# Fitting a nanobody to a hydrophobic site on a MurR/RpiR regulator

A surface made of leucine and phenylalanine side chains offers much nonpolar area to bury but few directional bonds to hold a partner in register. This is the problem posed by a largely helical site on a MurR/RpiR family transcriptional regulator from Hyphomicrobiales, the target of the 121-residue nanobody examined here. All structures and all effects on binding are computed, not measured.

Target sequence: MIASRQLEFPDQLEQVVRCALVTPELIAFGSSNSVALACSVSPTTVVRLAGFLGFENFRDLRTLFREHLRRRAARASASGSATGLAE

Starting nanobody sequence: QVQLVESGGGVVQPGRSLRLSCAASGFVDNIISMGWYRQAPGKQRELVARINIIFGMTNYADSVKGRFTISRDNSKNTMYLQMNSLKPEDTAVYYCAAIVSRSYDDSSKHWGQGTQVTVSS

Computed backbone of the complex, before any changes:
């Protein structure tokens, strides 16, 4: 039986992971507090996600997401070029 | 439980390329991140490139951005580091590493034996 209202810490970690998979921009452009609010978890859970993944802190986790989005944007620009896609 | 086997190191001239491989075996389903670290003589081991398997995302040390590319084949068991435009400063022992999760608050880092990369004229 899973207790949905009183989530244990591991369940909150899974919730943040799912939230970040659906909307990576939340991590890339957020703070530990804003991510916690958006994903309905504690700020401590957001910080612990970074440690779980092998990062020192939330800022390092955010850097991972920012680099990902930057690379995705760069691939979109390269495939269409600045003039090609706009046309 | 997880075993990491590196290959592809060697001696090359500046400006040339090498491709490192890291094959993971054993209990691979719990690997959540893989990466390459390097250690030059007299220096601390430093991160070169990392791929997070949960999110499918990569990050790089500033000193290698634009020159090195980390990748994984379609299976999740082999990771690569393509090293282009090599410089003498890239000379180091390169280690494959994996972060293995036993539970949500218990993860551990595992290391390969290392492979030497030497860039000299």
């Amino acid at each position: 039986m899973i207790a949905s209202r009183q989530l244990e810490f591991p369940d909150q970690l899974e919730q943040v992971v799912r939230c970040a998979l659906v909307t990576p921009e939340l991590i890339a452009f957020g703070s530990s507090n804003s991510v916690a609010l958006a994903c309905s978890v504690s700020p401590t859970t957001v910080v612990r996600l970074a440690g779980f993944l092998g990062f020192e802190n939330f800022r390092d986790l955010r850097t991972l997401f920012r680099e990902h989005l930057r690379r995705r944007a760069a691939r979109a620009s390269a495939s269409g070029s600045a003039t090609g896609l706009a046309e | 439980q997880v075993q990491l086997v590196e290959s592809g190191g060697g001696v090359v001239q500046p400006g040339r390329s090498l491709r490192l491989s890291c094959a993971a075996s054993g209990f691979v389903d719990n690997i959540i991140s893989m990466g390459w670290y390097r250690q030059a003589p007299g220096k601390q081991r430093e991160l070169v490139a990392r791929i997070n398997i949960i999110f499918g995302m990569t990050n790089y040390a500033d000193s290698v951005k634009g020159r090195f590319t980390i990748s994984r084949d379609n299976s999740k068991n082999t990771m690569y580091l393509q090293m282009n435009s090599l410089k003498p400063e890239d000379t180091a022992v390169y280690y494959c590493a994996a972060i293995v999760s036993r539970s949500y608050d218990d993860s551990s880092k595992h290391w390969g034996q290392g492979t030497q990369v030497t860039v000299s004229s």

Numbering is sequential along each chain and follows no antibody scheme. At the start, the binder's CDR2 loop lies against nonpolar target residues including Leu21, Leu53, Leu64 and Phe65. CDR1 and CDR3 both touch target Phe52, and the binder's framework Lys65 forms a salt bridge with target Glu67. Each trial makes one change to the running best, and only a predicted improvement is carried forward.

## Trial 1: Met57 to Gln

Glutamine replaces Met57 of CDR2, which rests against target Leu64, Phe65 and His68. The variant is predicted to be a worse binder than the running best. It cannot be placed reliably on the target. Glutamine has roughly the reach of methionine, so its polar amide is the likely difficulty.

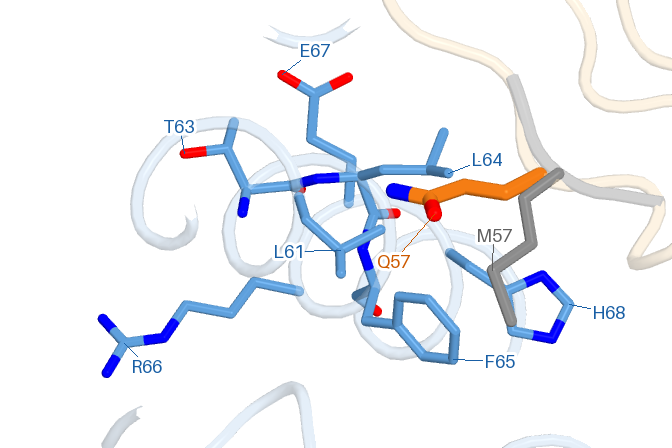
Met57 to Gln, overlaid on the earlier pose near target Leu64, Phe65 and His68, with the old side chain gray, the new one orange and the target's residues blue. The close-ups each come from a single predicted structure, whose polar contacts are dashed; the text counts only contacts that most of the models share.

## Trial 2: Tyr104 to Met

Tyr104 of CDR3, which touches target Pro10, becomes methionine. The computed affinity seems about the same as that of the running best. Methionine lies against target Phe9, Leu13 and Arg48, apparently trading one contact patch for another of similar worth. Tyrosine stays.

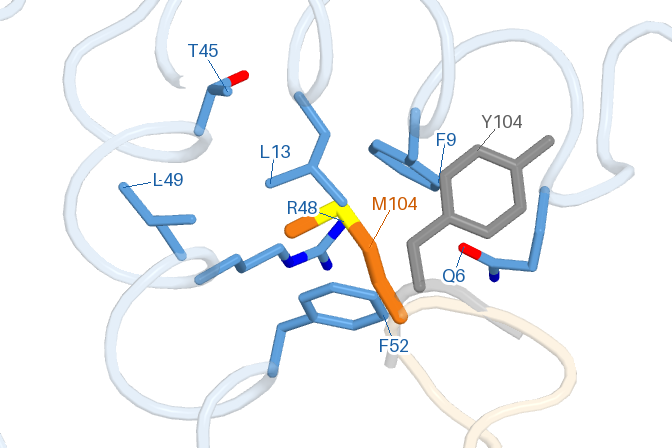
Tyr104 to Met near target Phe9, Leu13 and Arg48, with the old binder overlaid on the new pose.

## Trial 3: Met57 to Ile

Isoleucine takes the place of binder Met57 beside target Leu64, Phe65 and His68. According to the model, this probably lowers affinity. No dependable arrangement of the complex emerges. Since isoleucine is also nonpolar, shape may matter here: it is shorter than methionine and branches near the backbone.

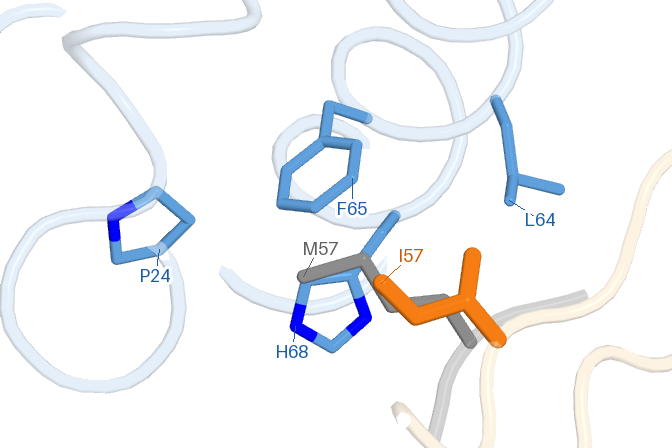
Met57 to Ile, with target Pro24, Leu64, Phe65 and His68.

## Trial 4: Phe55 to Ser

The binder's Phe55, in CDR2, occupies a pocket lined by target Val17, Ala20, Leu21, Leu53 and Phe65. Changing it to serine weakens predicted binding. The variant's position is uncertain, but a small hydroxyl side chain would plausibly cover little of this oily lining.

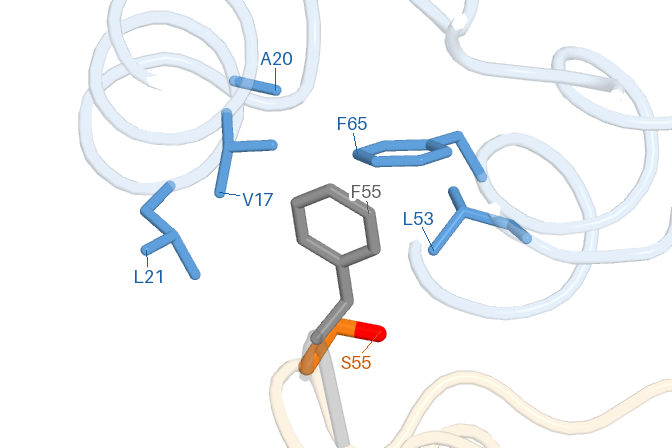
Phe55 to Ser, overlaid on the earlier pose among target Val17, Ala20, Leu21, Leu53 and Phe65.

## Trial 5: Asn59 to Tyr

Asn59 of CDR2 touches target Leu64. After its change to tyrosine, the binder is expected to lose affinity relative to the running best. The large ring may be hard to accommodate, although there is no trustworthy structure to confirm this.

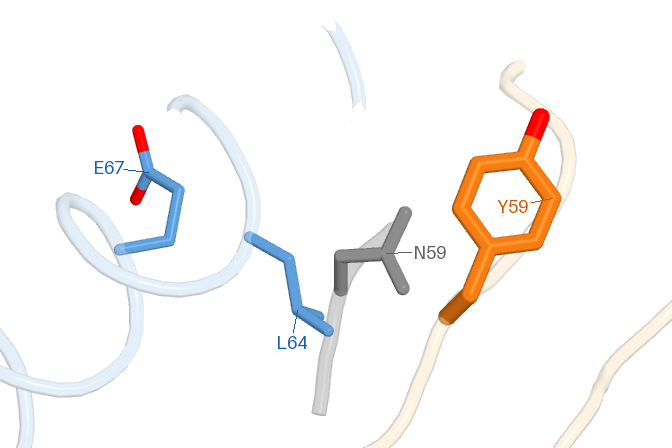
Asn59 to Tyr, beside target Leu64 and Glu67.

## Trial 6: Phe55 to Val

Valine replaces binder Phe55, whose ring spans the pocket from target Val17 to Phe65. The variant is modelled as about as good a binder as the running best. Valine reaches only target Leu21 and Leu53, and the nanobody shifts.

Binder Asn52 leaves target Leu64 to touch Leu53 and hydrogen-bond to its backbone, while binder Tyr104 takes over from Ile32 and Ser101 against target Phe52. These adjustments may offset the missing ring. Phenylalanine is retained.

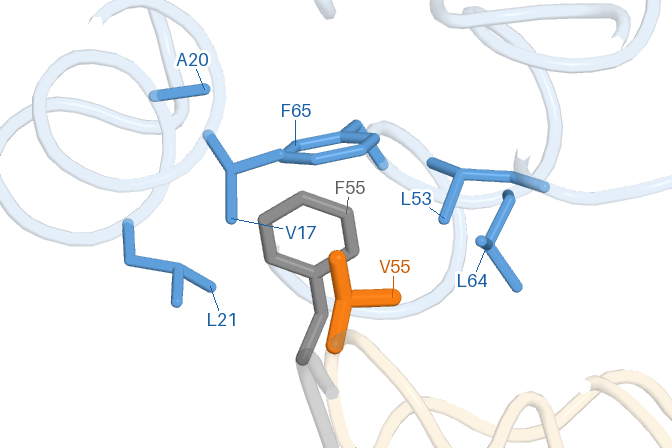
Phe55 to Val, among target Val17, Leu21, Leu53 and Phe65.

## Trial 7: Met57 to Asp

Binder Met57, in contact with target Leu64, Phe65 and His68, becomes aspartate. The predicted affinity appears lower than that of the running best. The model settles on no clear placement. A short carboxylate probably pays to shed water here without replacing methionine's nonpolar contacts.

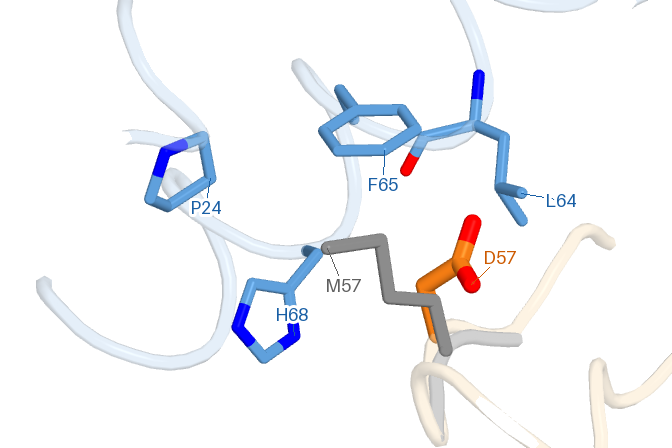
Met57 to Asp, overlaid on the earlier pose near target Leu64, Phe65 and His68.

## Trial 8: Ile54 to Val

Ile54 of CDR2, which leans on target Leu53, is shortened to valine. By the model's estimate, this probably makes little difference to affinity. Valine keeps that contact and adds target Ile2, while binder Tyr104 meets target Phe52. The extra carbon seems dispensable in this design, but isoleucine stays.

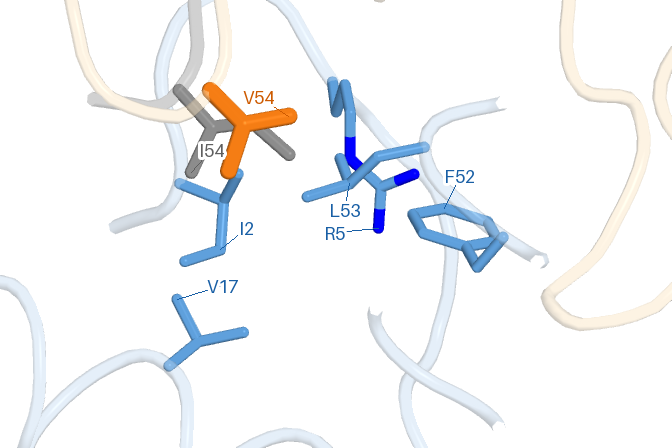
Ile54 to Val, with target Ile2, Phe52 and Leu53.

## Trial 9: Asn52 to Asp

Asn52 of CDR2 lies against target Leu64. Changing it to aspartate leaves predicted binding much as it is. Aspartate only grazes target Leu53, whose backbone gains a hydrogen bond from binder Arg50, while binder Ile32 loses contact with that leucine. The effects may cancel, and the change is set aside.

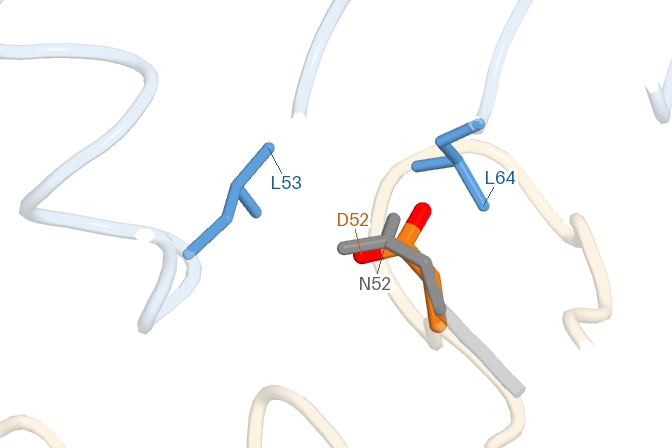
Asn52 to Asp, near target Leu53 and Leu64.

## Trial 10: Ser101 to Lys

Ser101 of CDR3 touches target Phe52. With lysine in its place, the binder is expected to gain affinity, and this variant becomes the running best.

Lysine still meets target Phe52, and its long aliphatic stem is suited to lying along a ring. Further along the loop, binder Asp105 forms a salt bridge with target Arg48, and binder Ser107 touches target Phe52 and hydrogen-bonds to its backbone. The benefit may therefore come from a better seating of CDR3 as a whole.

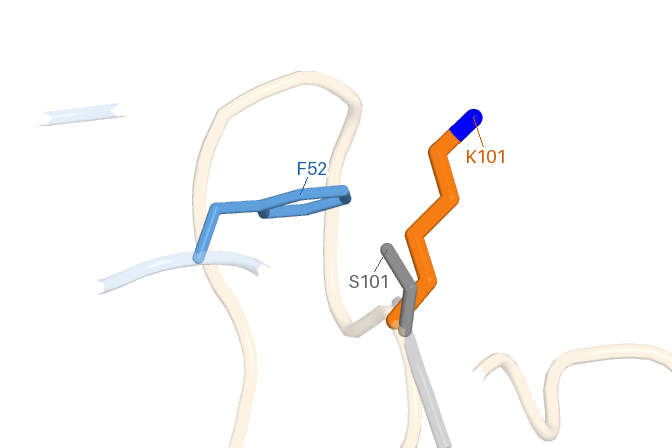
Ser101 to Lys, beside target Phe52.

## Trial 11: Ser107 to Asp

Aspartate replaces Ser107 of CDR3, which rests on target Phe52 and bonds to its backbone. The variant is predicted to be a far worse binder than the running best. Its placement is unresolved. Serine can donate a hydrogen bond to a backbone carbonyl, whereas a carboxylate cannot and would be repelled, which may explain the loss.

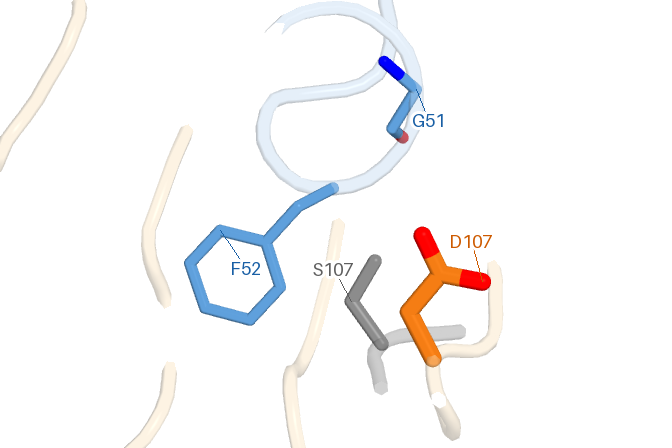
Ser107 to Asp, overlaid on the earlier pose near target Gly51 and Phe52.

## Trial 12: Ile99 to Phe

Ile99 of CDR3, lying over target Leu53 and Gly54, becomes phenylalanine. The computed affinity seems lower than that of the running best. The ring touches the same residues, so the contacts alone do not explain the decline.

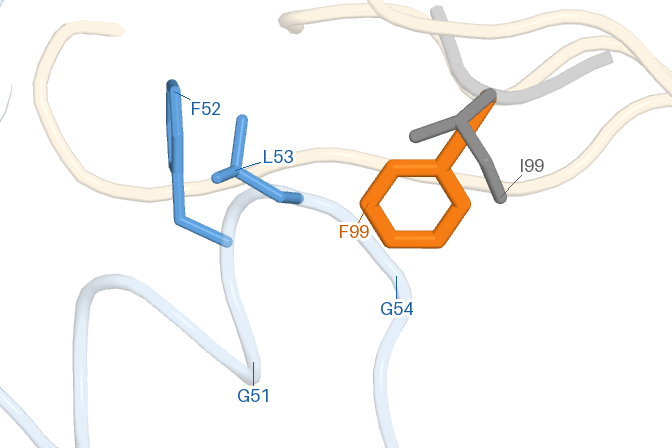
Ile99 to Phe, with target Gly51, Phe52, Leu53 and Gly54.

## Trial 13: Met57 to Trp

Tryptophan replaces binder Met57 against target Leu64, Phe65 and His68. In the model, this probably lowers affinity sharply. No convincing complex results. The rigid indole may be too bulky, consistent with a position that prefers a slender, flexible, nonpolar chain.

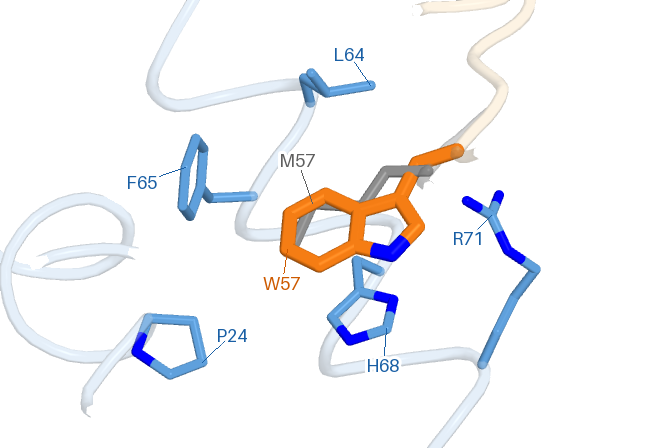
Met57 to Trp, near target Leu64, Phe65, His68 and Arg71.

## Trial 14: Phe55 to Val, with Lys101 present

Binder Phe55, still among target Val17, Ala20, Leu21, Leu53 and Phe65, again becomes valine. The change leaves predicted binding about where it is and is not kept.

Valine touches target Leu21 and Leu53, and binder Asn52 again exchanges target Leu64 for a possibly compensating hydrogen bond to the Leu53 backbone. Target Phe52 loses its contact with binder Ile32 and its hydrogen bond with binder Ser107, and binder Lys65 approaches the like charge of target Arg70.

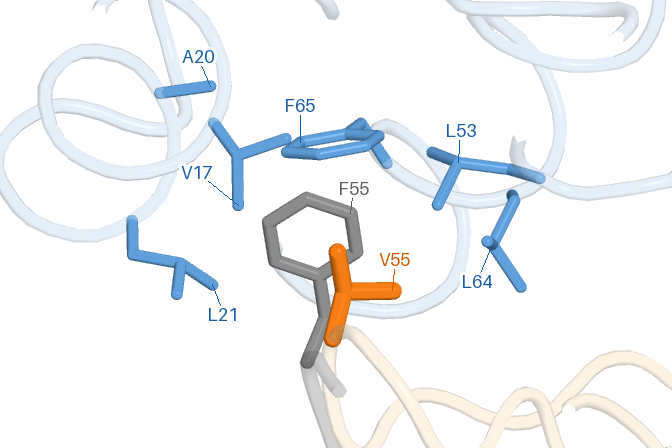
Phe55 to Val in the Lys101 design, among target Val17, Leu21, Leu53 and Phe65.

## Trial 15: Tyr104 to His

In the running best, binder Tyr104 touches target Pro10 and Glu14 and hydrogen-bonds to the Pro10 backbone. After a change to histidine, the binder is expected to show a gain in affinity, and His104 is carried forward with Lys101. Histidine lies against target Asp11 instead. A smaller polar ring that can carry positive charge may suit this acidic neighbour, although no salt bridge is modelled.

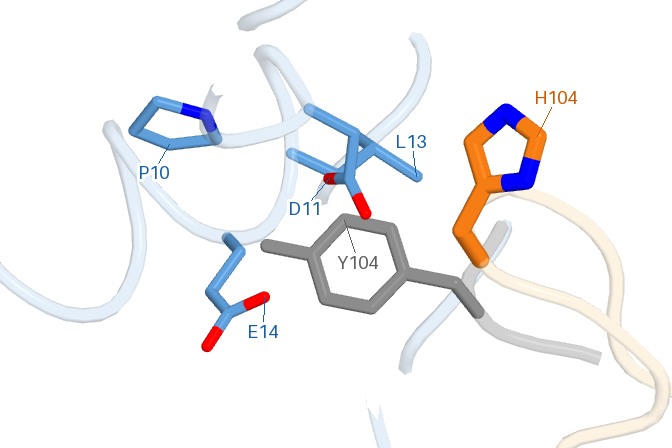
Tyr104 to His, with target Pro10, Asp11, Leu13 and Glu14.

## Trial 16: Phe55 to Met

Methionine replaces binder Phe55 in the pocket around target Leu21, Leu53 and Phe65. The variant is computed to be a far worse binder than the running best. The model cannot position it with any certainty. Because the smaller valine is tolerated in earlier designs, lost volume is an incomplete explanation, and methionine's flexibility may contribute.

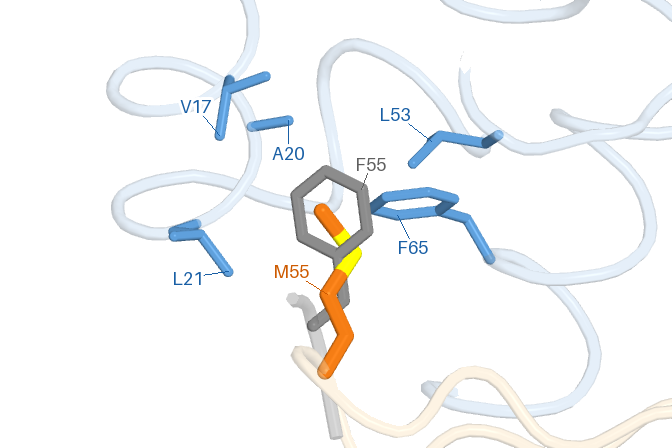
Phe55 to Met, among target Val17, Ala20, Leu21, Leu53 and Phe65.

## Trial 17: Lys101 to Thr

Binder Lys101, resting on target Phe52, becomes threonine. The predicted affinity appears far lower than that of the running best. Threonine touches the same residue, so the contacts leave this large loss unexplained. Serine also fares worse than lysine, suggesting that length or positive charge matters.

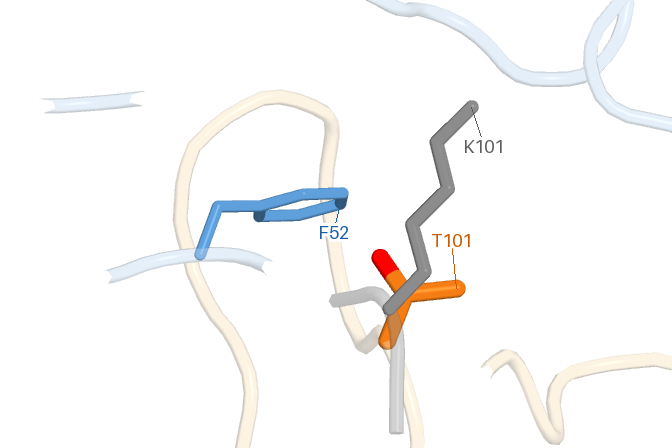
Lys101 to Thr, beside target Phe52.

## Trial 18: Asn52 to Val

Valine replaces binder Asn52, which touches target Leu64. According to the model, this probably raises affinity, and the variant becomes the running best. Valine meets the target's Leu53, Phe55 and Leu64, while binder Ile54 gains contact with target Val17 and Leu53. A compact hydrocarbon probably fits these nonpolar neighbours better than an amide or carboxylate, and costs less to remove from water.

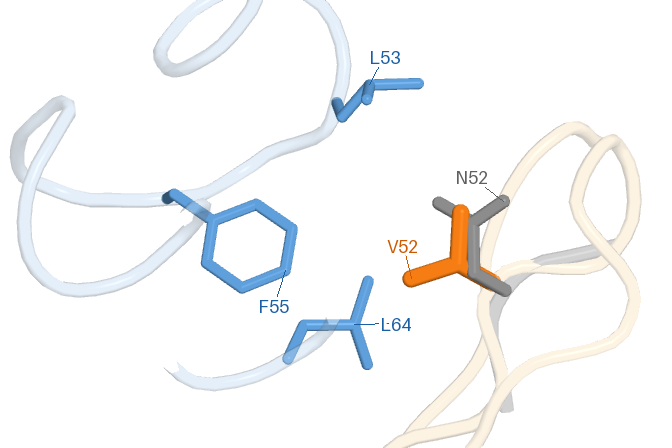
Asn52 to Val, with target Leu53, Phe55 and Leu64.

## Trial 19: Phe55 to Ile

Binder Phe55, in contact with target Val17, Ala20, Leu21, Leu53 and Phe65, becomes isoleucine. The change weakens predicted binding. Isoleucine retains only target Leu21 and Phe65, and binder Ile54 loses target Val17. Sparser packing may go uncompensated here, since Val52 lacks the amide of Asn52, which gains a hydrogen bond in both Val55 variants. No trial isolates that possibility.

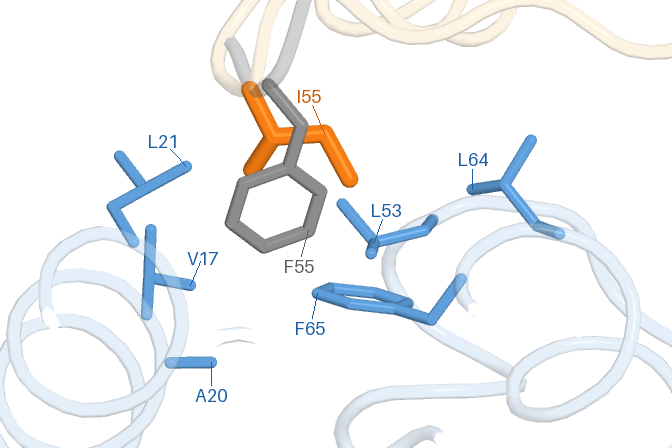
Phe55 to Ile, among target Val17, Leu21, Leu53 and Phe65.

## The resulting design and the demands of the site

The best design overall is that of trial 18, which combines Ser101 to Lys, Tyr104 to His and Asn52 to Val. It is predicted to bind far better than the start, and its interface is modelled with confidence.

Final sequence: QVQLVESGGGVVQPGRSLRLSCAASGFVDNIISMGWYRQAPGKQRELVARIVIIFGMTNYADSVKGRFTISRDNSKNTMYLQMNSLKPEDTAVYYCAAIVKRSHDDSSKHWGQGTQVTVSS

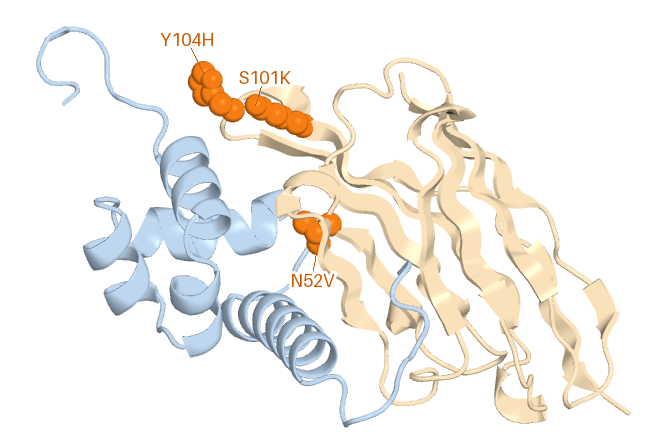
The whole final complex, with the target pale blue, the binder pale orange, and binder Val52, Lys101 and His104 as orange spheres.

The predictions favor a closely fitted nonpolar core in CDR2. Binder position 52 suits a compact hydrocarbon between target Leu53 and Leu64. Position 57 prefers methionine against target Leu64, Phe65 and His68, over the polar, charged, branched and bulky alternatives tried. At binder position 55, phenylalanine reaches across the pocket around target Leu21. Valine matches it in designs with Asn52, while serine, isoleucine and especially methionine are disfavored.

In CDR3, the predictions favor Ile99 over target Leu53 and Gly54, the long Lys101 on target Phe52, and His104 beside target Asp11. Directional bonds border the core: binder Ser107 bonds to the target's Phe52 backbone, binder Asp105 and Lys65 pair with target Arg48 and Glu67 respectively, and the backbone of binder Thr58 bonds to target Arg71. Of these bonding residues, only Ser107 is tested directly. The predictions argue against large aromatic rings at binder positions 59 and 99, and more strongly against threonine at 101 or aspartate at 107.